# Fitting a nanobody to a VRR-NUC domain

The surface this nanobody covers is a patchwork of helices, strands and loops, where hydrophobic side chains lie beside charged and polar ones. It belongs to a VRR-NUC domain-containing protein from a marine sediment metagenome. All structures and binding effects here are computed, not measured.

Target: MATSKLREKQVEARIVKRAREHGGTAYKFTSPGRRAVPDRILVVPCFDMIPFVEAKRPGEVPTPSQEREHKKLRNAGAVVFVVDTYEKIDWMFEQLCNGACK

Starting nanobody: QVQLQESGGGLVQAGGSLRLSCAASGNVFRIIAGGWYRQAPGKEREFVASITIRGRTNYADSVKGRFTISRDNAKNTVYLQMNSLKPEDTAVYYCAVIASDRDNTGGAAGYWGQGTQVTVSS

Here is the predicted structure of the unmutated complex.
Amino acid sequence: MATSKLREKQVEARIVKRAREHGGTAYKFTSPGRRAVPDRILVVPCFDMIPFVEAKRPGEVPTPSQEREHKKLRNAGAVVFVVDTYEKIDWMFEQLCNGACK
Amino acid sequence: QVQLQESGGGLVQAGGSLRLSCAASGNVFRIIAGGWYRQAPGKEREFVASITIRGRTNYADSVKGRFTISRDNAKNTVYLQMNSLKPEDTAVYYCAVIASDRDNTGGAAGYWGQGTQVTVSS
Repeated sequence: MATSKLREKQVEARIVKRAREHGGTAYKFTSPGRRAVPDRILVVPCFDMIPFVEAKRPGEVPTPSQEREHKKLRNAGAVVFVVDTYEKIDWMFEQLCNGACK
Repeated sequence: QVQLQESGGGLVQAGGSLRLSCAASGNVFRIIAGGWYRQAPGKEREFVASITIRGRTNYADSVKGRFTISRDNAKNTVYLQMNSLKPEDTAVYYCAVIASDRDNTGGAAGYWGQGTQVTVSS
């Protein structure tokens, strides 16, 4: 399956799969009263942190309301990833876990 | 928007020491994770060491006990102290970091340094 034809739910599913493969969980994230929060929180042992992640279809970017919410989270100290391809997801896991889990 | 500046490479005799530095500059907000990689001529790039935002470290088996990674959050700098150097350590050493910047709305991003040559003579 070519990554340029992926649907958002397929991108999100890759995140869930990679988290499980690394002994962690990609929890669905919601915040009452705040509609534009990131899709998931990644709790993965080799990360030594708990980032938020927003999945998009290839080539899509966060909406303006999502961008505002992501900025608020980052300014408060949170790490927010935006990923739209399998390659970006795999890179994120590789860099955060490189050598730590293997 | 973030630039990495590596320093500390050079020529050293076997058994000697070098300290590499990797300073992040520009609109850097924080370094999320940092690491060092190396590539010898004709070989694939390999992992050397990593350090997380909370200070957890990891090392390749080939350098464990000889190399120490550290970070200075106030200076946005990652270090690699290399002791007991061997000719086999000869390579171009690359700093890689995941960092967020103050203006980046697309999330945390990866950055690579330009590489610094380390040559260990026998």

Numbering is sequential along each chain and follows no antibody scheme. Every replacement is in the binder, whose recognition loops are CDR1, CDR2 and CDR3, and each variant is made from the best design so far.

## Asn104Asp/Thr105Glu

Would this variant bind more weakly than the starting design, or more strongly?

Prediction: More weakly, most likely. In CDR3, the backbone of Asn104 hydrogen-bonds to target Arg74, and Thr105 grazes target Glu67. With both made acidic, the binder cannot be placed reliably, perhaps because Glu67 repels the new charges. The starting design stays.

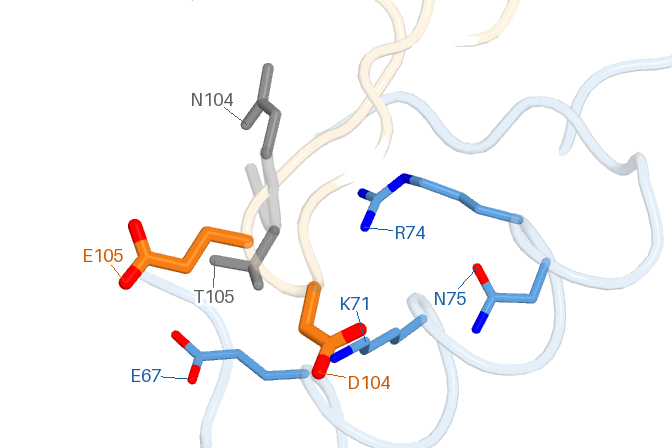
Asn104Asp/Thr105Glu overlaid on the earlier pose, with old side chains gray, new ones orange and target Glu67, Lys71, Arg74 and Asn75 blue. Only one of the repeated predictions is pictured each time, with dashes for its possible hydrogen bonds; the description keeps to bonds found in a majority of the models.

## Ile32Val/Gly106Thr

Which binds more strongly, this variant or the best design so far?

Prediction: Neither; they look equivalent. The smaller valine in CDR1 keeps isoleucine's hydrophobic contacts with target Met49 and Val79. CDR3 position 106 trades a faint contact with target Val82 for one with Arg74. Neither replacement is kept.

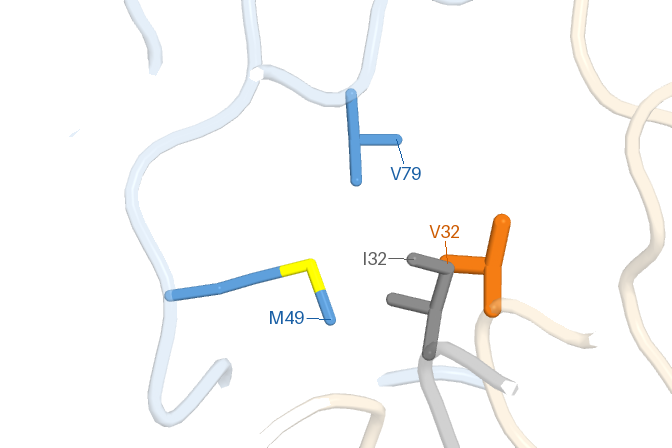
Ile32Val beside target Met49 and Val79.

## Asn58Leu/Thr105Pro/Gly110Ser

Do these replacements compromise binding?

Prediction: Yes, binding is compromised. Asn58 in CDR2 only brushes the target's Asn98–Ala100 loop, while Thr105 and Gly110 in CDR3 skim target Glu67 and Trp91. Such light contacts do not explain why the variant lacks a dependable pose.

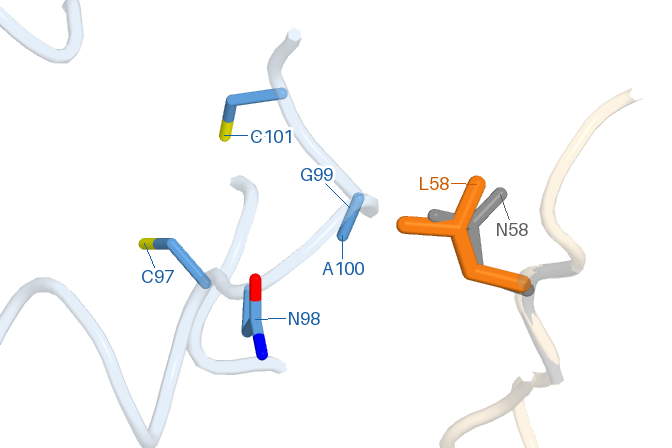
Asn58Leu overlaid on the earlier pose, near target Asn98, Gly99 and Ala100.

## Arg56Gly/Gly107Phe

How does this variant stack up against the best design so far?

Prediction: Behind it. Arg56 in CDR2 lies against target Cys46 and Asp48 and hydrogen-bonds to the Cys46 backbone. Gly107 in CDR3 grazes target Arg74, Val80 and Val82. The variant's placement is uncertain, and either the missing arginine or the bulky new ring could be responsible.

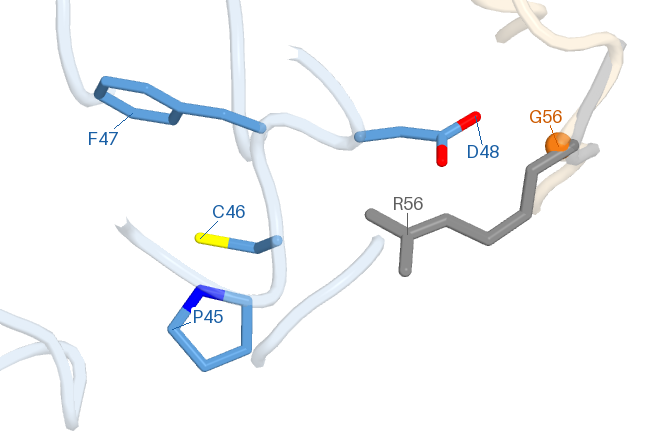
Arg56Gly overlaid on the earlier pose, near target Cys46 and Asp48.

## Ile53Arg/Arg54Ile

Would this swap make the binder better?

Prediction: Probably not; it looks worse. The original CDR2 pairs Ile53 with hydrophobic target Met49, and Arg54 with target Asp48 in a salt bridge. Reversing them plausibly mismatches both partners, and no convincing pose emerges.

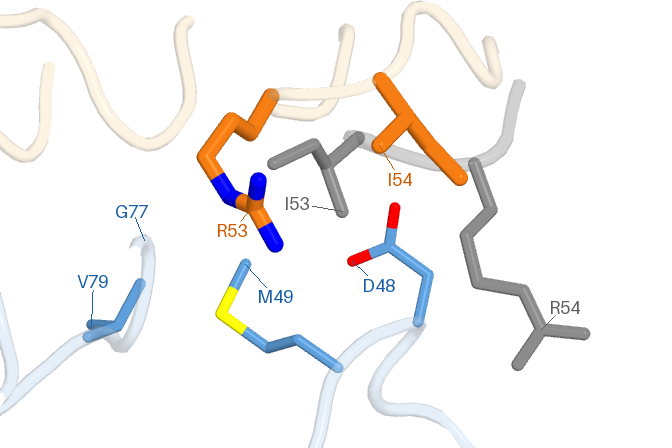
Ile53Arg/Arg54Ile with target Asp48, Met49, Gly77 and Val79.

## Arg56Asn/Asn58Thr

Does this pair make a better binder?

Prediction: No, a worse one. The model cannot settle on a binding arrangement. Short, neutral asparagine may be a poor substitute for Arg56 against target Cys46 and Asp48, although its effect cannot be separated from that of Thr58.

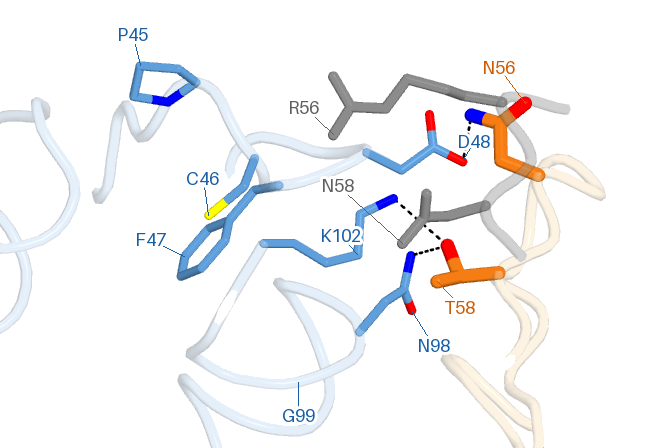
Arg56Asn/Asn58Thr near target Cys46, Asp48, Asn98 and Gly99.

## Ile53Phe/Asn58Asp

Would this variant bind more weakly than the best design so far, or more strongly?

Prediction: Probably neither; roughly equal. The larger Phe53 reaches target Val79 as well as Met49, while Asp58 has no steady partner. Framework Tyr37 gains hydrogen bonds to the target backbone, but Arg54 loses its salt bridge. Gains and losses may cancel, and the starting design stays.

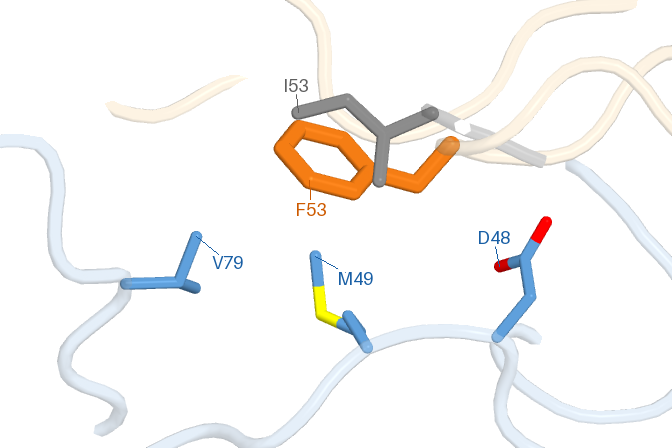
Ile53Phe with target Asp48, Met49 and Val79.

## Asn58Tyr/Tyr111Leu

Ranked against each other, which binds more strongly, this variant or the best design so far?

Prediction: The variant appears stronger. Tyr58 rests against target Gly99 and Ala100, which asparagine only brushes, and a broad ring plausibly suits these small loop residues. In CDR3, Leu111 grazes target Trp91, whereas tyrosine has no steady contact. Arg56 also trades its contacts with target Cys46 for a salt bridge to Asp48. Both replacements carry forward, their individual shares unknown.

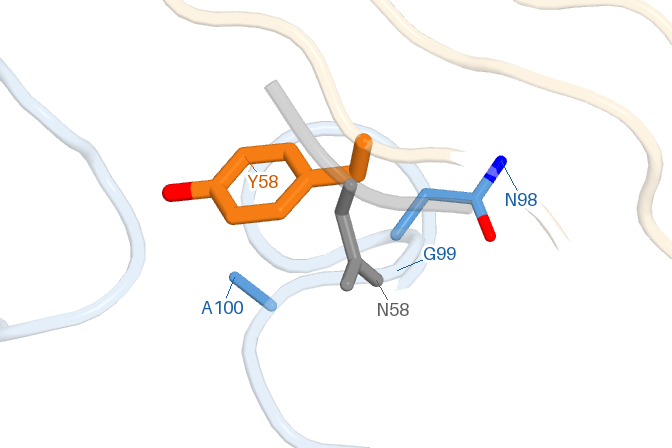
Asn58Tyr beside target Asn98, Gly99 and Ala100.

## Ile98Gln/Gly107Val

How does this variant compare with the best design so far?

Prediction: It falls behind. Ile98 in CDR3 sits on a largely hydrophobic target patch of Phe81, Trp91, Met92, Gln95 and Leu96, and Gly107 skims Phe81. The variant has no trustworthy pose, so contacts cannot show which replacement is responsible.

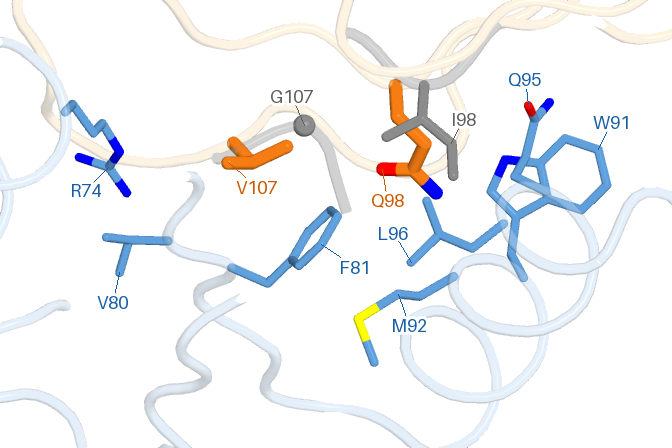
Ile98Gln/Gly107Val near target Phe81, Trp91, Met92, Gln95 and Leu96.

## Arg54Ile/Leu111Phe

Would these replacements compromise binding?

Prediction: Yes, severely. Isoleucine cannot reproduce Arg54's polar pairing with target Asp48, and phenylalanine adds bulk near target Trp91. Either could contribute to leaving the binder without a reliable placement.

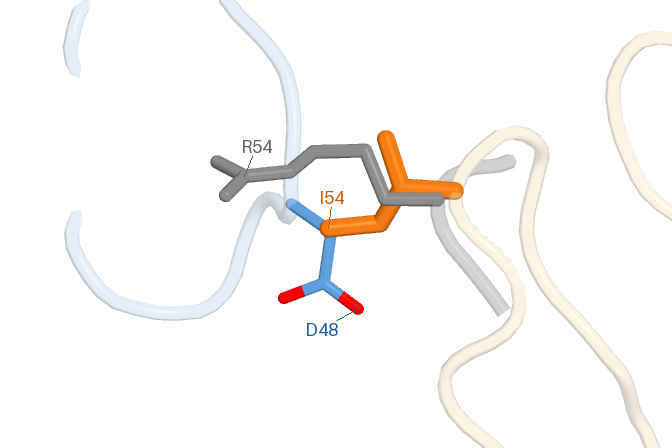
Arg54Ile beside target Asp48.

## Ile53Val/Arg54Met/Tyr58Leu

Would this trio improve the binder?

Prediction: Probably not; it looks far worse. It alters CDR2's contacts with target Met49, Asp48 and Gly99–Ala100 all at once, and no clear pose results. Losing both arginine's charge and tyrosine's ring is a plausible cause.

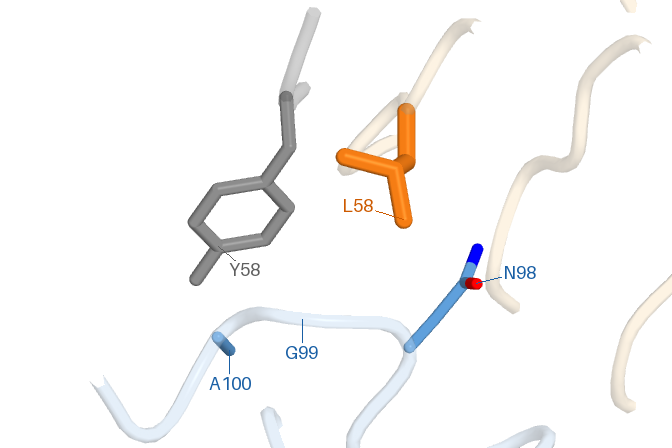
Tyr58Leu near target Asn98, Gly99 and Ala100.

## Ala33Val

Does this replacement make a better binder?

Prediction: No, a worse one. Ala33 in CDR1 lightly touches target Gln95 and Leu96, and valine adds only a faint contact with Met49. Meanwhile, binder Arg30 and Ser50 lose hydrogen bonds to the target backbone, and Arg56 loses its salt bridge. In this setting, the extra bulk may disturb the fit. Alanine stays.

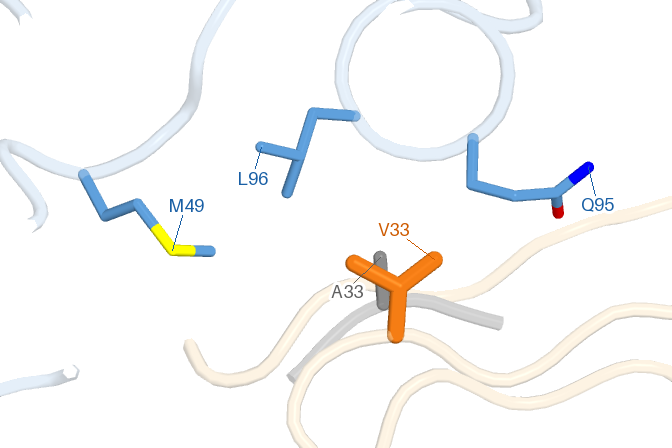
Ala33Val with target Met49, Gln95 and Leu96.

## Ile98Gln

Would this variant bind more weakly than the best design so far, or more strongly?

Prediction: Probably neither; about equal. Glutamine gives up isoleucine's broad hydrophobic contact but hydrogen-bonds to target Gln95, while binder Ala96 gains contacts with target Trp91 and Gln95. The earlier setback with Ile98Gln/Gly107Val therefore seems to involve Val107, alone or in combination. Ile98 stays.

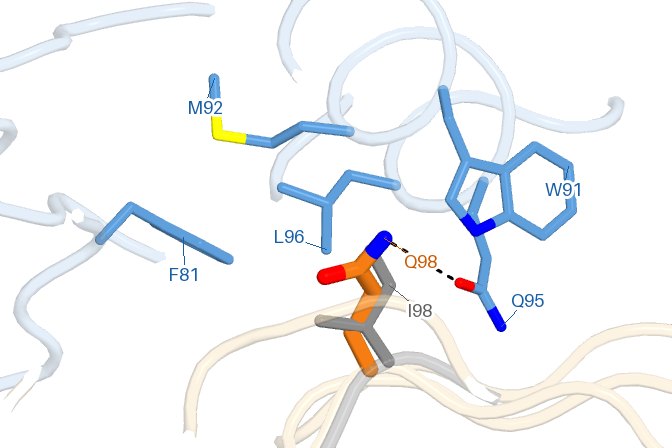
Ile98Gln among target Phe81, Trp91, Met92, Gln95 and Leu96.

## Ile98Gln/Ser100Glu/Gly106Pro

Which binds more strongly, this CDR3 variant or the best design so far?

Prediction: The variant appears stronger. Ser100 has no steady partner, but the longer, acidic Glu100 forms a salt bridge with target Arg74 and a hydrogen bond to the Val80 backbone. Pro106 replaces glycine's glancing contacts by leaning on target Asp84, and may stiffen the loop. Gln98 lies against target Phe81, Met92 and Gln95.

Since Ile98Gln alone is neutral, the gain probably needs one or both of its companions. All three carry forward.

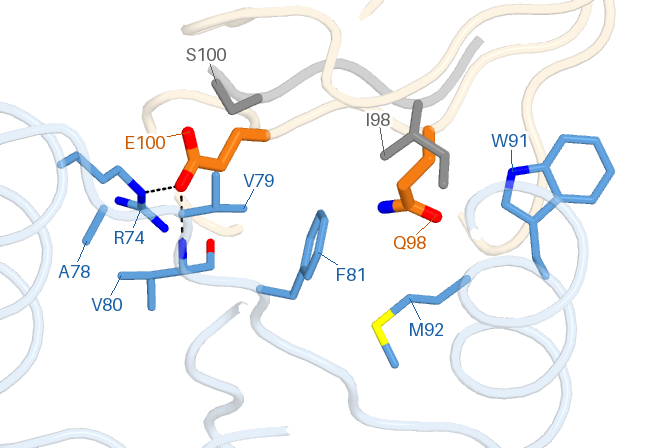
Ile98Gln/Ser100Glu near target Arg74, Val80, Phe81 and Met92.

## Ala33Val with the new CDR3

Does Ala33Val compromise binding in this design?

Prediction: It doesn't; it strengthens it greatly. Ala33 now rests on target Leu96, and valine extends that contact to Gln95. Binder Gly107 gains a backbone hydrogen bond to target Lys88, although Ile53 loses its packing against target Met49. Only CDR3 differs from the earlier attempt, so that loop may seat the binder where valine can fit. Val33 is kept.

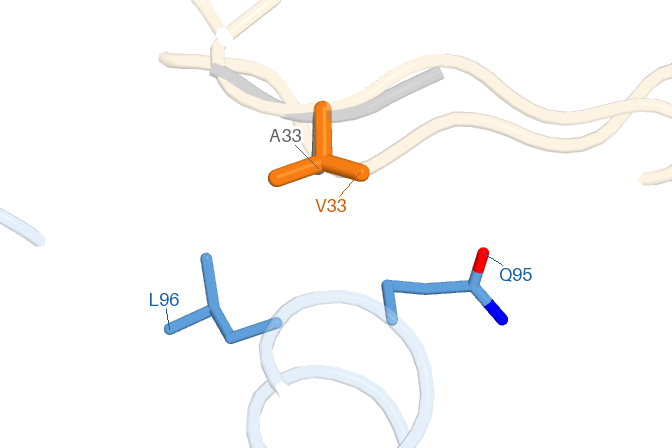
Ala33Val beside target Gln95 and Leu96.

## Asp101Glu/Gly107Val

How does this variant stack up against the best design so far?

Prediction: Ahead of it. Position 107 exchanges its hydrogen bond to target Lys88 for a backbone-to-backbone bond with Val82, in a target strand. Valine favors extended backbones, which may help with CDR3 in its present form. Position 101 loses its faint contact with target Arg74, and Gln98 gains contact with target Leu96. Neither replacement is tested alone, and both carry forward.

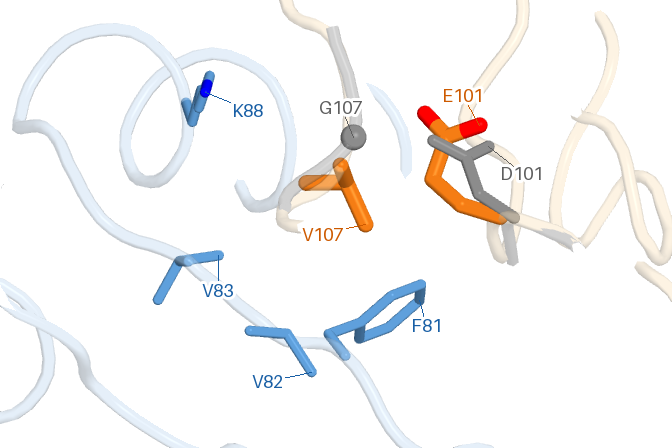
Asp101Glu/Gly107Val with target Phe81, Val82, Val83 and Lys88.

## Arg30Asn/Glu100Ile/Asn104Tyr

Would these replacements make the binder better?

Prediction: Probably not; it looks far worse. Arg30 in CDR1 hydrogen-bonds to the backbone of target Ala78, Glu100 pairs with target Arg74, and Asn104 hydrogen-bonds to target His70 and Arg74. Disrupting this polar network may be why the variant finds no dependable pose.

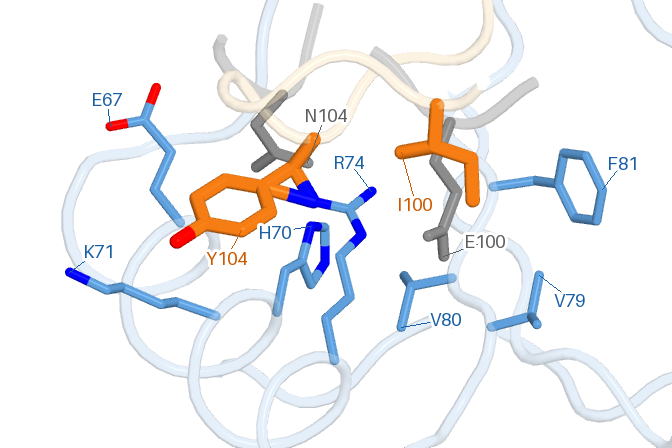
Glu100Ile/Asn104Tyr near target His70, Arg74, Val79 and Phe81.

## Tyr58Ser/Gly110Ile

Does this pair make a better binder?

Prediction: No, a much worse one. Ser58 hydrogen-bonds to the backbone of target Asn98 instead of covering Gly99 and Ala100, and Ile110 presses on target Trp91, which glycine only skims. The binder shifts, and framework Tyr37 and Phe47 lose contact with target Asn98 and Gly99, respectively. The new contacts apparently cannot repay these losses.

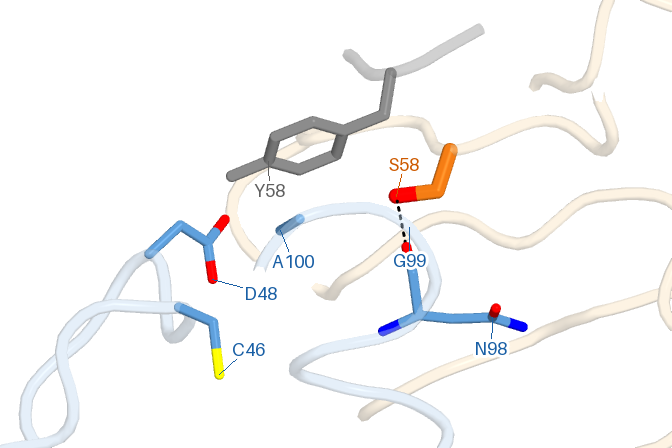
Tyr58Ser with target Cys46, Asp48, Asn98, Gly99 and Ala100.

## What this target wants from a binder

The best design overall carries Ala33Val/Asn58Tyr/Ile98Gln/Ser100Glu/Asp101Glu/Gly106Pro/Gly107Val/Tyr111Leu. It is predicted to bind far better than the start, with a confidently modelled interface.

Final nanobody: QVQLQESGGGLVQAGGSLRLSCAASGNVFRIIVGGWYRQAPGKEREFVASITIRGRTYYADSVKGRFTISRDNAKNTVYLQMNSLKPEDTAVYYCAVQAEERDNTPVAAGLWGQGTQVTVSS

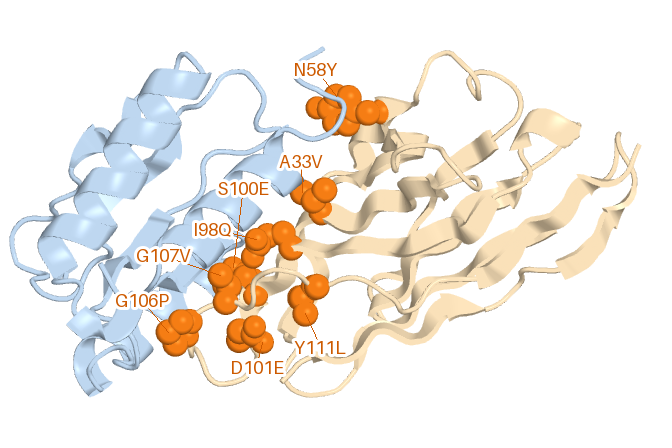
The whole final complex, with the target pale blue, the binder pale orange and side chains that differ from the start as orange spheres.

Along the target's loops, the predictions favor aromatic side chains: binder Tyr58 over target Gly99 and Ala100, with Tyr37 and Phe47 at target Asn98. They also favor keeping binder Arg54 and Arg56 beside target Asp48, although the final design has no salt bridge there.

On the target's helices and strands, they favor compact hydrophobic residues at binder positions 32 and 33, and Glu100 and Asn104 as polar partners for target Arg74. Position 98 accepts isoleucine or glutamine. Binder Pro106 and Val107 lie against target Val82, with Val107 bonding backbone to backbone.

The predictions argue against removing the CDR2 arginines, shrinking Tyr58 or replacing Arg74's polar partners with bulky or hydrophobic residues, though all of this evidence comes from combined replacements. Avoid judging a replacement in only one setting, too: Val33 and Val107 each appear in a poorer variant before CDR3 gains Gln98, Glu100 and Pro106, and in a better one afterward.